User: The target is a spore coat protein U/FanG domain-containing protein from Sphingomonadaceae.

Target sequence: MAETSRTFRVGAVIANGCAVSAETGGSWGSIDLGSVNGVDGGAAQGSLVTAVAAGLQIDCTPGMSVTLTADNGTQPANGVRQLVHATRPADRLPYQLFANGSQTPWTSQAIALAFPIGTSRLSVPVQARAVVQRGVAAGRYSDVVRITVTW

Starting nanobody, numbered sequentially along the chain: QVQLVESGGSLVQPGGSLRLSCAASGRTSSLYAMGWFRQAPGKEREFVAAIFLVNDAANYADSAKGRFTLSRDNTKNTVYLQMNSLKPDDTAVYYCAASRSNIITNAPDQFDYWGQGTQVTVSS

A model of the two together, with the target as the first chain:
């Protein structure tokens, strides 16, 4: 069995009326949920962007299959991923990940990829979604998700 | 257009074994994966297992690992689900599903074609 792992950052900024984007960096890339006015709350979503692609880019020899798993982030609560306030660790925002256009949240289940003959590169789109409640403390909220590729 | 026909559903005792079959017909050359979902009364449809047609690699839900084996007839467009050590919790309608995608999550919305289902009942 062989495996490799990398991380990507998921983040959002909660501010009174102004948006701040999360930096793109780390091992694979980042998902930026944008800014939400903490007074009104609202829905936020963003898609994974890496240095080379929109989504998780996996390169393998044709004919292979692999699996992707994602952890529950750094501070899950009851199995639900949380964005954590940078300076107030008790202030958290639940969020969900979605892969490959599915409307079913990506939690602990493996995503399977097969590389047909003639194909050495596949890309898996990933989206994060959060609903910010009214009155959430202003500030930067973030998390890190580790993706493990197994073949 | 692809048609999927399941067979093999039955009543079995706890600890028993059962083999389900799913035959695919029509434009089966467009398929990259075939697999099984199940649905118990009052519950959502749940992924069980899927196999990639390019290399016969199979993936299993945690509830199926170690007990269920997915295989394929090399000369036919037929997949089999061998179910061993059956438990009452395995009682459900089992649906065959097929996908034209080479990227499979365990979500039903990732599968393009569905069979009519076959009932499996495990009763003490």
């Amino acid at each position: 069995m062989a495996e490799t792992s990398r991380t990507f950052r998921v983040g959002a900024v909660i501010a009174n009326g102004c948006a701040v984007s999360a930096e793109t960096g780390g091992s694979w890339g980042s998902i930026d949920l944008g800014s939400v006015n903490g007074v009104d709350g609202g829905a936020a979503q963003g898609s994974l962007v890496t240095a080379v692609a929109a989504g998780l880019q996996i390169d393998c020899t044709p004919g292979m299959s692999v699996t992707l798993t994602a952890d529950n982030g750094t501070q899950p609560a009851n199995g639900v991923r949380q964005l954590v306030h940078a300076t107030r660790p008790a202030d958290r925002l639940p969020y969900q990940l979605f892969a490959n256009g599915s409307q079913t949240p990506w939690t602990s289940q493996a995503i399977a990829l097969a590389f047909p003959i003639g194909t050495s590169r596949l890309s898996v789109p990933v989206q994060a979604r959060a609903v910010v409640q009214r009155g959430v403390a202003a500030g930067r909220y973030s998390d890190v998700v580790r993706i493990t590729v197994t073949w | 257009q692809v048609q999927l026909v399941e067979s093999g559903g039955s009543l079995v005792q706890p600890g028993g074994s059962l083999r389900l079959s799913c035959a695919a017909s029509g434009r089966t050359s467009s398929l990259y994966a075939m697999g099984w979902f199940r649905q118990a009364p009052g519950k959502e449809r749940e992924f069980v297992a899927a196999i990639f047609l390019v290399n016969d690699a199979a993936n299993y839900a945690d509830s199926a690992k170690g007990r269920f084996t997915l295989s394929r007839d090399n000369t036919k467009n037929t997949v089999y689900l061998q179910m061993n050590s059956l438990k009452p919790d395995d009682t459900a309608v089992y649906y065959c599903a097929a996908s034209r995608s080479n990227i499979i999550t365990n979500a039903p919305d990732q599968f393009d074609y569905w069979g009519q289902g076959t009932q499996v009942t495990v009763s003490s």

Reply: Every structure and outcome here is a computational prediction, not a measurement.

User: Binder Asn59, in CDR2, grazes the target's Thr67 and Ala112. Would N59D hurt binding?

Reply: Yes, it's predicted to hurt. Asp59 makes no steady contact, and binder Asn55 loses its hydrogen bond to the target's Gly63 backbone. A negative charge may be unwelcome beside these uncharged residues.

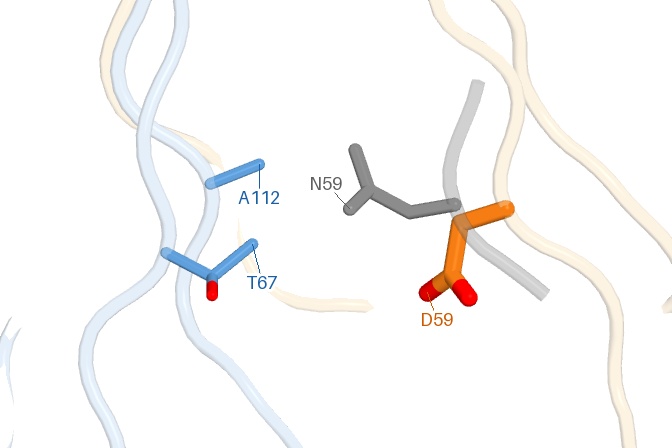
N59D near target Thr67 and Ala112, with the old side chain gray, the new one orange and target residues blue. Dashes in these pictures mark polar contacts in a single prediction; some don't hold up in repeat predictions, and the text doesn't count them.

User: Binder Asn102, in CDR3, pairs backbones with target Ala114, forms another hydrogen bond to that backbone, and packs against Ala114 and Leu122. Is N102G a gain-of-affinity substitution?

Reply: Yes, predicted affinity improves, making this the current lead. Gly102 keeps only the backbone pairing, while binder Val54 now reaches target Ile117. Glycine may let the loop settle differently, but the contacts don't clearly explain the gain.

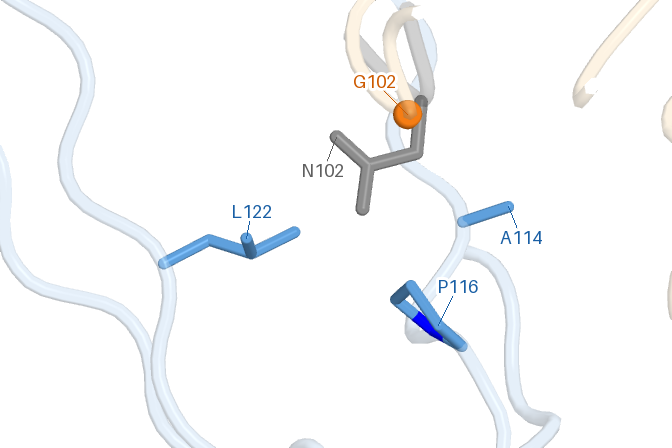
N102G with target Ala114, Pro116 and Leu122.

User: In CDR3, Thr105 rests on target Ala99 and Ile111, Ala107 rests on Thr104, and Gln110 hydrogen-bonds to Asn100 and touches Ser102. Comment on whether T105I+A107D+Q110N favours or disfavours binding.

Reply: It strongly disfavours predicted binding. Asp107 hydrogen-bonds to target Ser102 and Asn110 to Asn100, but Ile105 takes over the backbone pairing with target Ala112 from binder Ile104. That suggests the loop slips out of register, though no single substitution can be blamed.

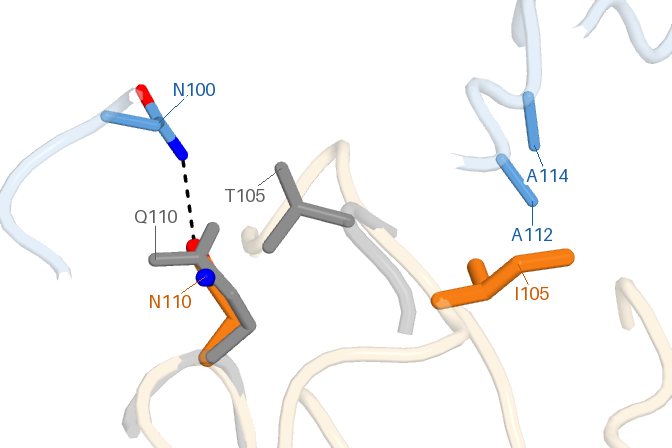
T105I and Q110N with target Asn100, Ala112 and Ala114, the old binder laid onto the new pose.

User: Binder Ile104 pairs backbones with target Ala112, and Asn106 hydrogen-bonds to the target's Ala110 backbone. Would I104M+N106M weaken binding?

Reply: Yes, it's expected to. Met104 keeps the pairing, but Met106 only brushes target Gln109 and Ala110, and binder Ile103 loses contact with target Leu113. The missing hydrogen bond and looser packing could both contribute.

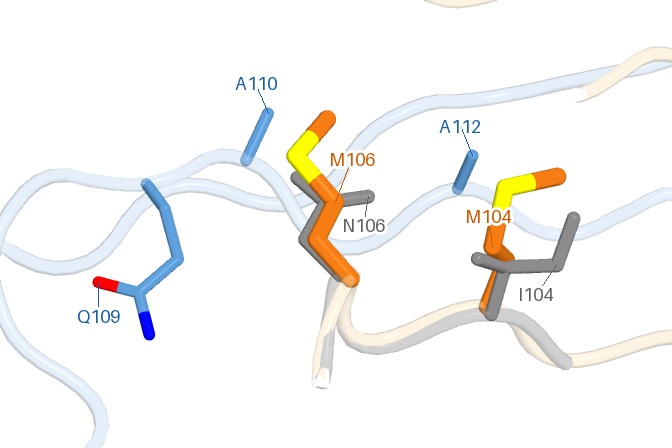
I104M and N106M with target Gln109, Ala110 and Ala112.

User: Take those same positions, plus binder Gln110 at target Asn100 and Ser102. Does I104Y+N106Q+Q110N raise affinity?

Reply: Yes, modelled affinity improves, and this becomes the current lead, with Gly102 retained. Tyr104 keeps the pairing and also packs on target Ala112, Gln106 lies against Gln109, and Asn110 preserves both hydrogen bonds to Asn100. Binder Ile103 gains a backbone hydrogen bond to target Asn100 and contact with Leu122, although Val54 leaves Ile117. CDR3 probably sits more snugly, with the credit belonging to the set.

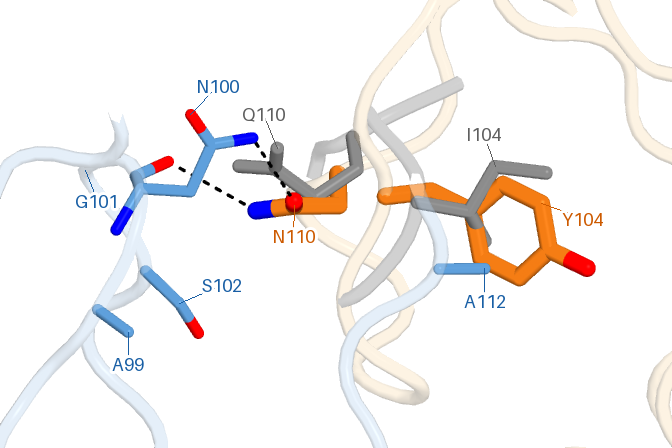
Q110N and I104Y with target Ala99, Asn100, Gly101, Ser102 and Ala112.

User: Binder Tyr32, in CDR1, skims target Pro116, and Gly102 has only its backbone pairing with Ala114. How does Y32W+G102N affect binding?

Reply: It favours predicted binding, so both substitutions join the current lead. Trp32 packs on target Ala114 and Pro116, while Asn102 recovers its extra hydrogen bond and packing at Ala114. The broader ring and the amide plausibly cover this patch together, outweighing the loss of binder Asn55's bond to target Gly63.

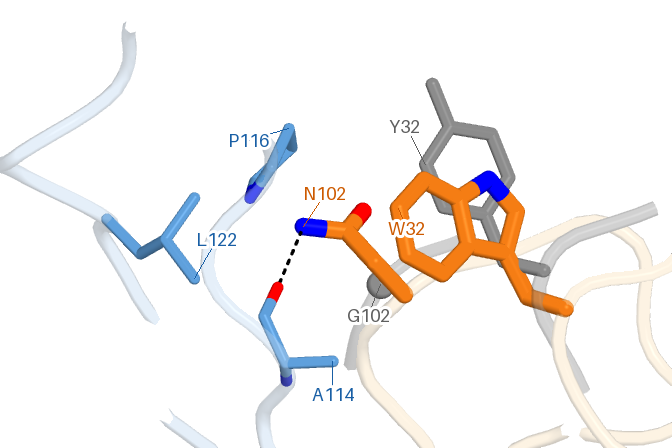
G102N and Y32W with target Ala114, Pro116 and Leu122.

User: Binder Tyr104 pairs with target Ala112 and packs against it. Would Y104F hurt?

Reply: No, likely no real effect, and the current lead keeps tyrosine. Phe104 makes the same contacts, so the hydroxyl appears dispensable.

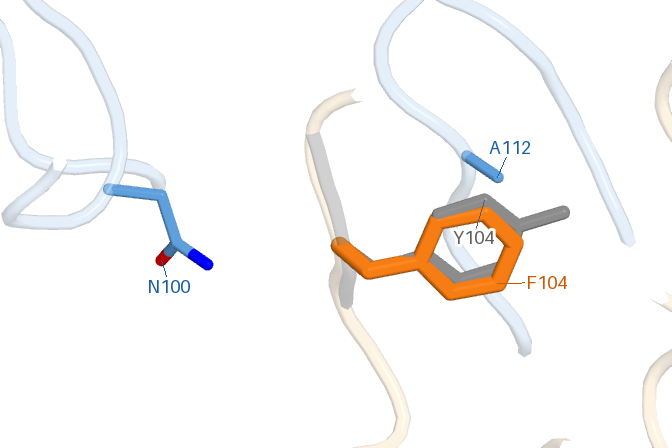
Y104F with target Asn100 and Ala112.

User: Binder Ile103 has a backbone hydrogen bond to target Asn100 and nestles among Asn100, Leu113, Leu122 and Val124. Is I103Y a gain-of-affinity substitution?

Reply: No, predicted affinity falls sharply. Tyr103 reaches target Ala99 and Ile111, hydrogen-bonding to the Ala99 backbone, but gives up Leu122 and the bond to Asn100. Binder Asn110 also loses both bonds to Asn100. The ring seems too large for this mostly hydrophobic site and unsettles its neighbours.

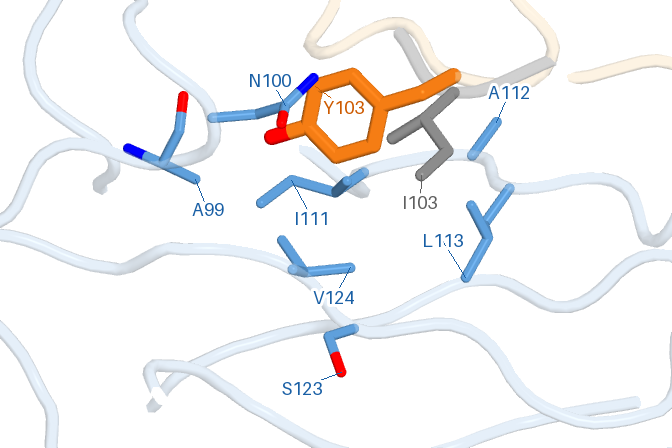
I103Y with target Ala99, Asn100, Ile111, Leu113 and Val124.

User: Binder Asn59 lightly touches target Thr67 and Ala112, Asn102 bonds to Ala114, and Ile103 fills that hydrophobic site. Does N59P+N102L+I103Q favour or disfavour binding?

Reply: It heavily disfavours predicted binding. No reliable pose emerges, so new contacts can't be described. Leucine removes a hydrogen-bonding amide, glutamine puts one among nonpolar side chains, and proline constrains the backbone. Any of these could be responsible.

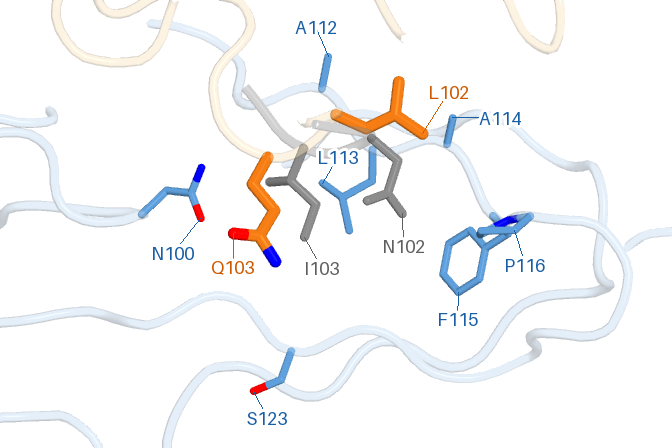
I103Q and N102L laid onto the earlier pose, with target Asn100, Leu113, Ala114 and Pro116.

User: Binder Asp109 sits against target Ser102, hydrogen-bonding to it and to the Gln103 backbone. Would D109Y hurt binding?

Reply: Yes, it's predicted to hurt badly, leaving the binder's placement uncertain. A compact carboxylate can accept several hydrogen bonds from this target loop, which a bulky phenol probably cannot reproduce.

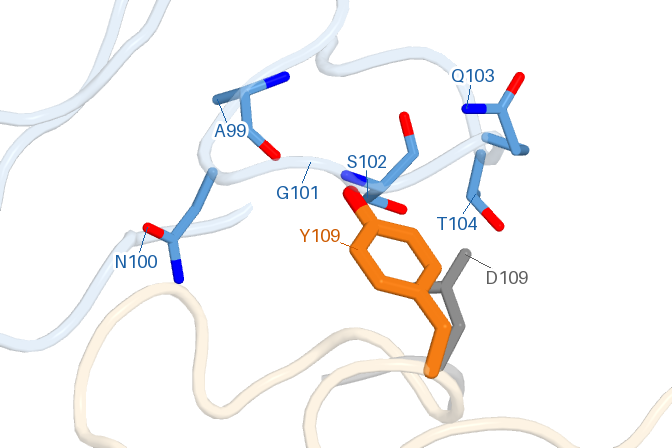
D109Y laid onto the earlier pose, with the target stretch from Ala99 to Thr104.

User: Back to binder Ile103, among target Asn100, Leu113, Leu122 and Val124. Does I103V improve affinity?

Reply: No, computed affinity is about unchanged, and isoleucine stays. Val103 no longer reaches target Leu122 or Val124, but keeps Leu113 and the backbone bond to Asn100. Both side chains branch at the beta carbon, which suits an extended backbone and may matter more than reach.

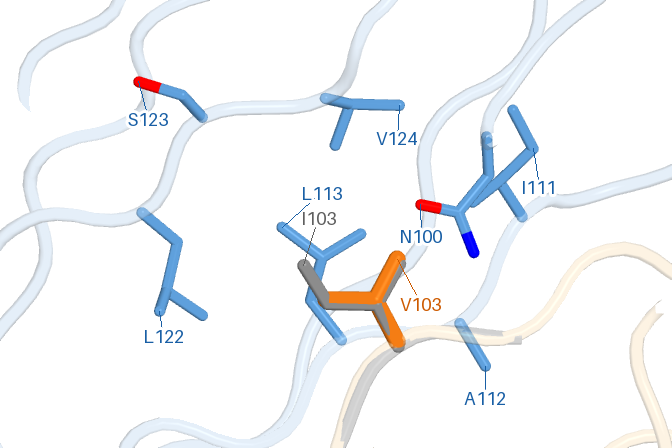
I103V with target Asn100, Leu113, Leu122 and Val124.

User: Binder Asn59 still makes only glancing contact with target Thr67 and Ala112. Is N59R favourable or unfavourable?

Reply: Neither, by the prediction, so asparagine stays. Arg59 packs on target Thr67 without evident benefit. This peripheral position seems to accept a long, positive side chain more readily than aspartate.

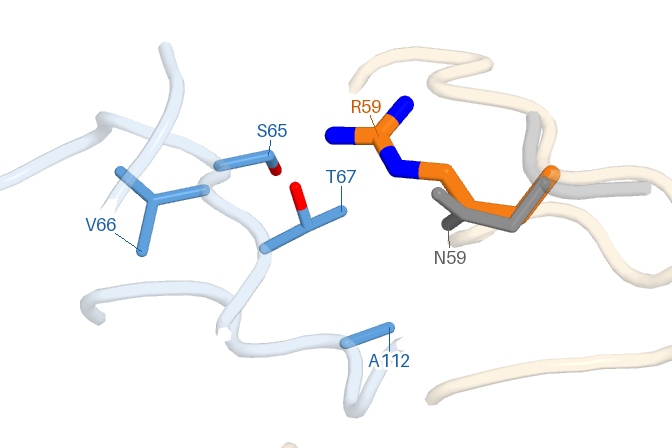
N59R with target Ser65, Val66, Thr67 and Ala112.

User: Binder Ile103 holds target Asn100 and the hydrophobic site, while Tyr104 lies on Ala112. Would I103L+Y104V weaken binding?

Reply: Yes, a large loss is expected. Leu103 trades target Leu122 for Ile111 and loses the backbone bond to Asn100. Val104 keeps its pairing with Ala112 but not the packing. Binder Gln106 gains a bond to the target's Ala110 backbone, apparently too little to compensate. The altered branching, the missing ring or both may be responsible.

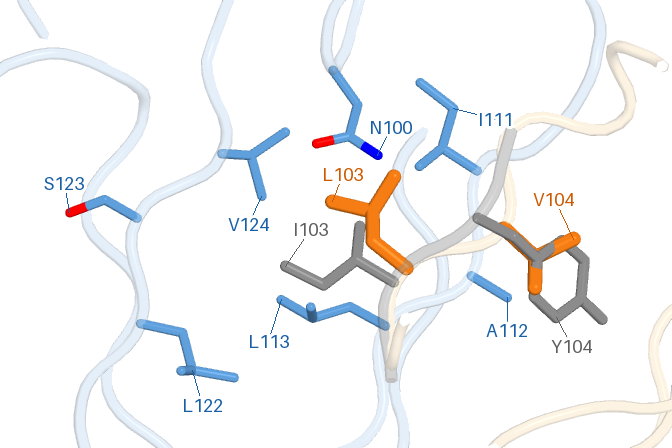
I103L and Y104V with target Asn100, Ile111, Ala112, Leu113 and Leu122.

User: In the current lead, binder Asn102 has two hydrogen bonds and a packing contact with target Ala114. Is N102G a gain-of-affinity substitution here?

Reply: No, predicted affinity drops steeply, and no dependable pose is found. The same substitution helps the starting design, so context matters. With Trp32 and the remodelled CDR3, the loop may need asparagine's extra bond or lower flexibility. This also suggests Trp32 alone doesn't account for the earlier gain.

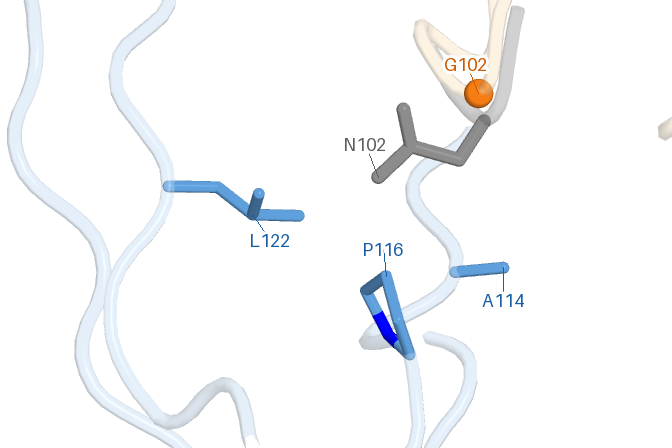
N102G laid onto the earlier pose, with target Ala114, Pro116 and Leu122.

User: Binder Ala107 rests against target Thr104. Comment on whether A107N favours or disfavours binding.

Reply: It strongly disfavours binding in the model, which can't place the binder with confidence. There may be room for little more than a methyl group here, consistent with the poor result for the variant containing Asp107.

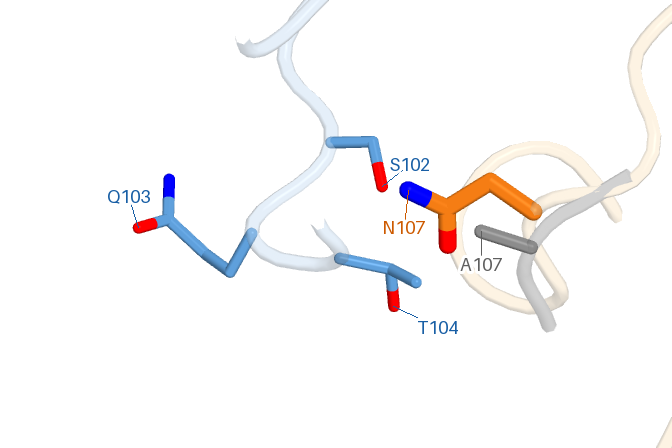
A107N laid onto the earlier pose, with target Ser102, Gln103 and Thr104.

User: Binder Tyr104 pairs backbones with target Ala112 and covers it. Would Y104R hurt?

Reply: Yes, it's predicted to hurt severely, with no trustworthy pose. A flexible, charged side chain is probably a poor replacement for a ring on this nonpolar spot.

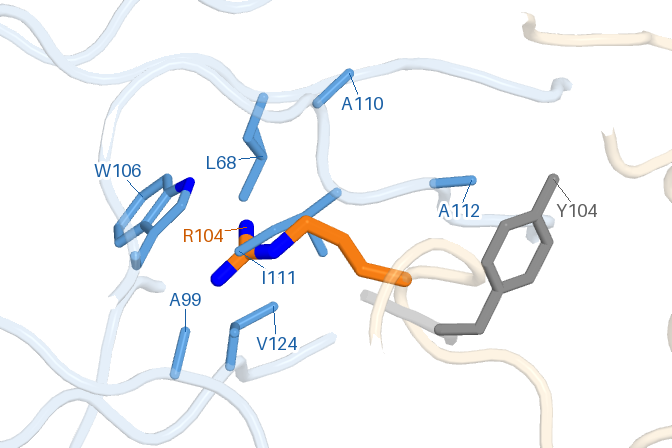
Y104R laid onto the earlier pose, with target Leu68, Trp106, Ile111 and Ala112.

User: Which design is best overall, and what does this target want?

Reply: The best carries Y32W+I104Y+N106Q+Q110N, with Asn102 restored. It has a confidently modelled interface and is predicted to bind far better than the start.

Final sequence: QVQLVESGGSLVQPGGSLRLSCAASGRTSSLWAMGWFRQAPGKEREFVAAIFLVNDAANYADSAKGRFTLSRDNTKNTVYLQMNSLKPDDTAVYYCAASRSNIYTQAPDNFDYWGQGTQVTVSS

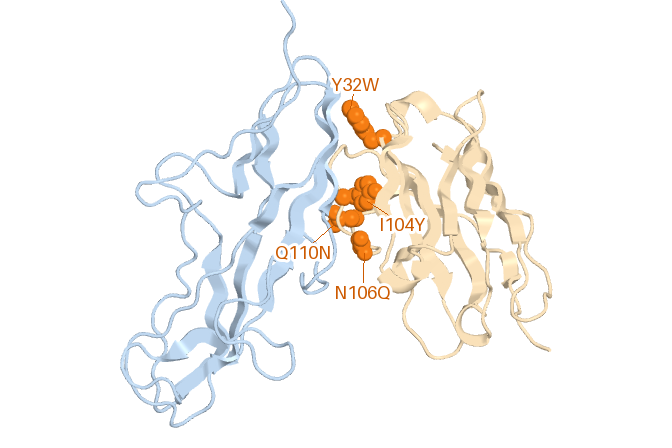
The final complex, with the target pale blue, the binder pale orange and side chains that differ from the start as orange spheres.

The predictions favour a CDR3 running alongside a target strand, with binder positions 102 and 104 pairing backbones with target Ala114 and Ala112. They favour Ile or Val at 103, facing target Leu113, and Tyr or Phe at 104. Trp32 and Asn102 are favoured together at target Ala114 and Pro116. Binder Phe52 and Asn55 add contacts around target Ser65, though neither is varied.

At the target loop from Asn100 to Thr104, the predictions favour a small Ala107 and the hydrogen-bonding Asp109 and Asn110. Binder Thr105 and Gln106 supply packing nearby, but these two and Asn110 are never changed singly.

The predictions argue against Asp at 59, Tyr at 103 or 109, Arg at 104, Asn at 107 and, in this final background, Gly at 102. Extra contacts seem worth little when they disturb the strand pairing or the hydrogen bonds to target Asn100.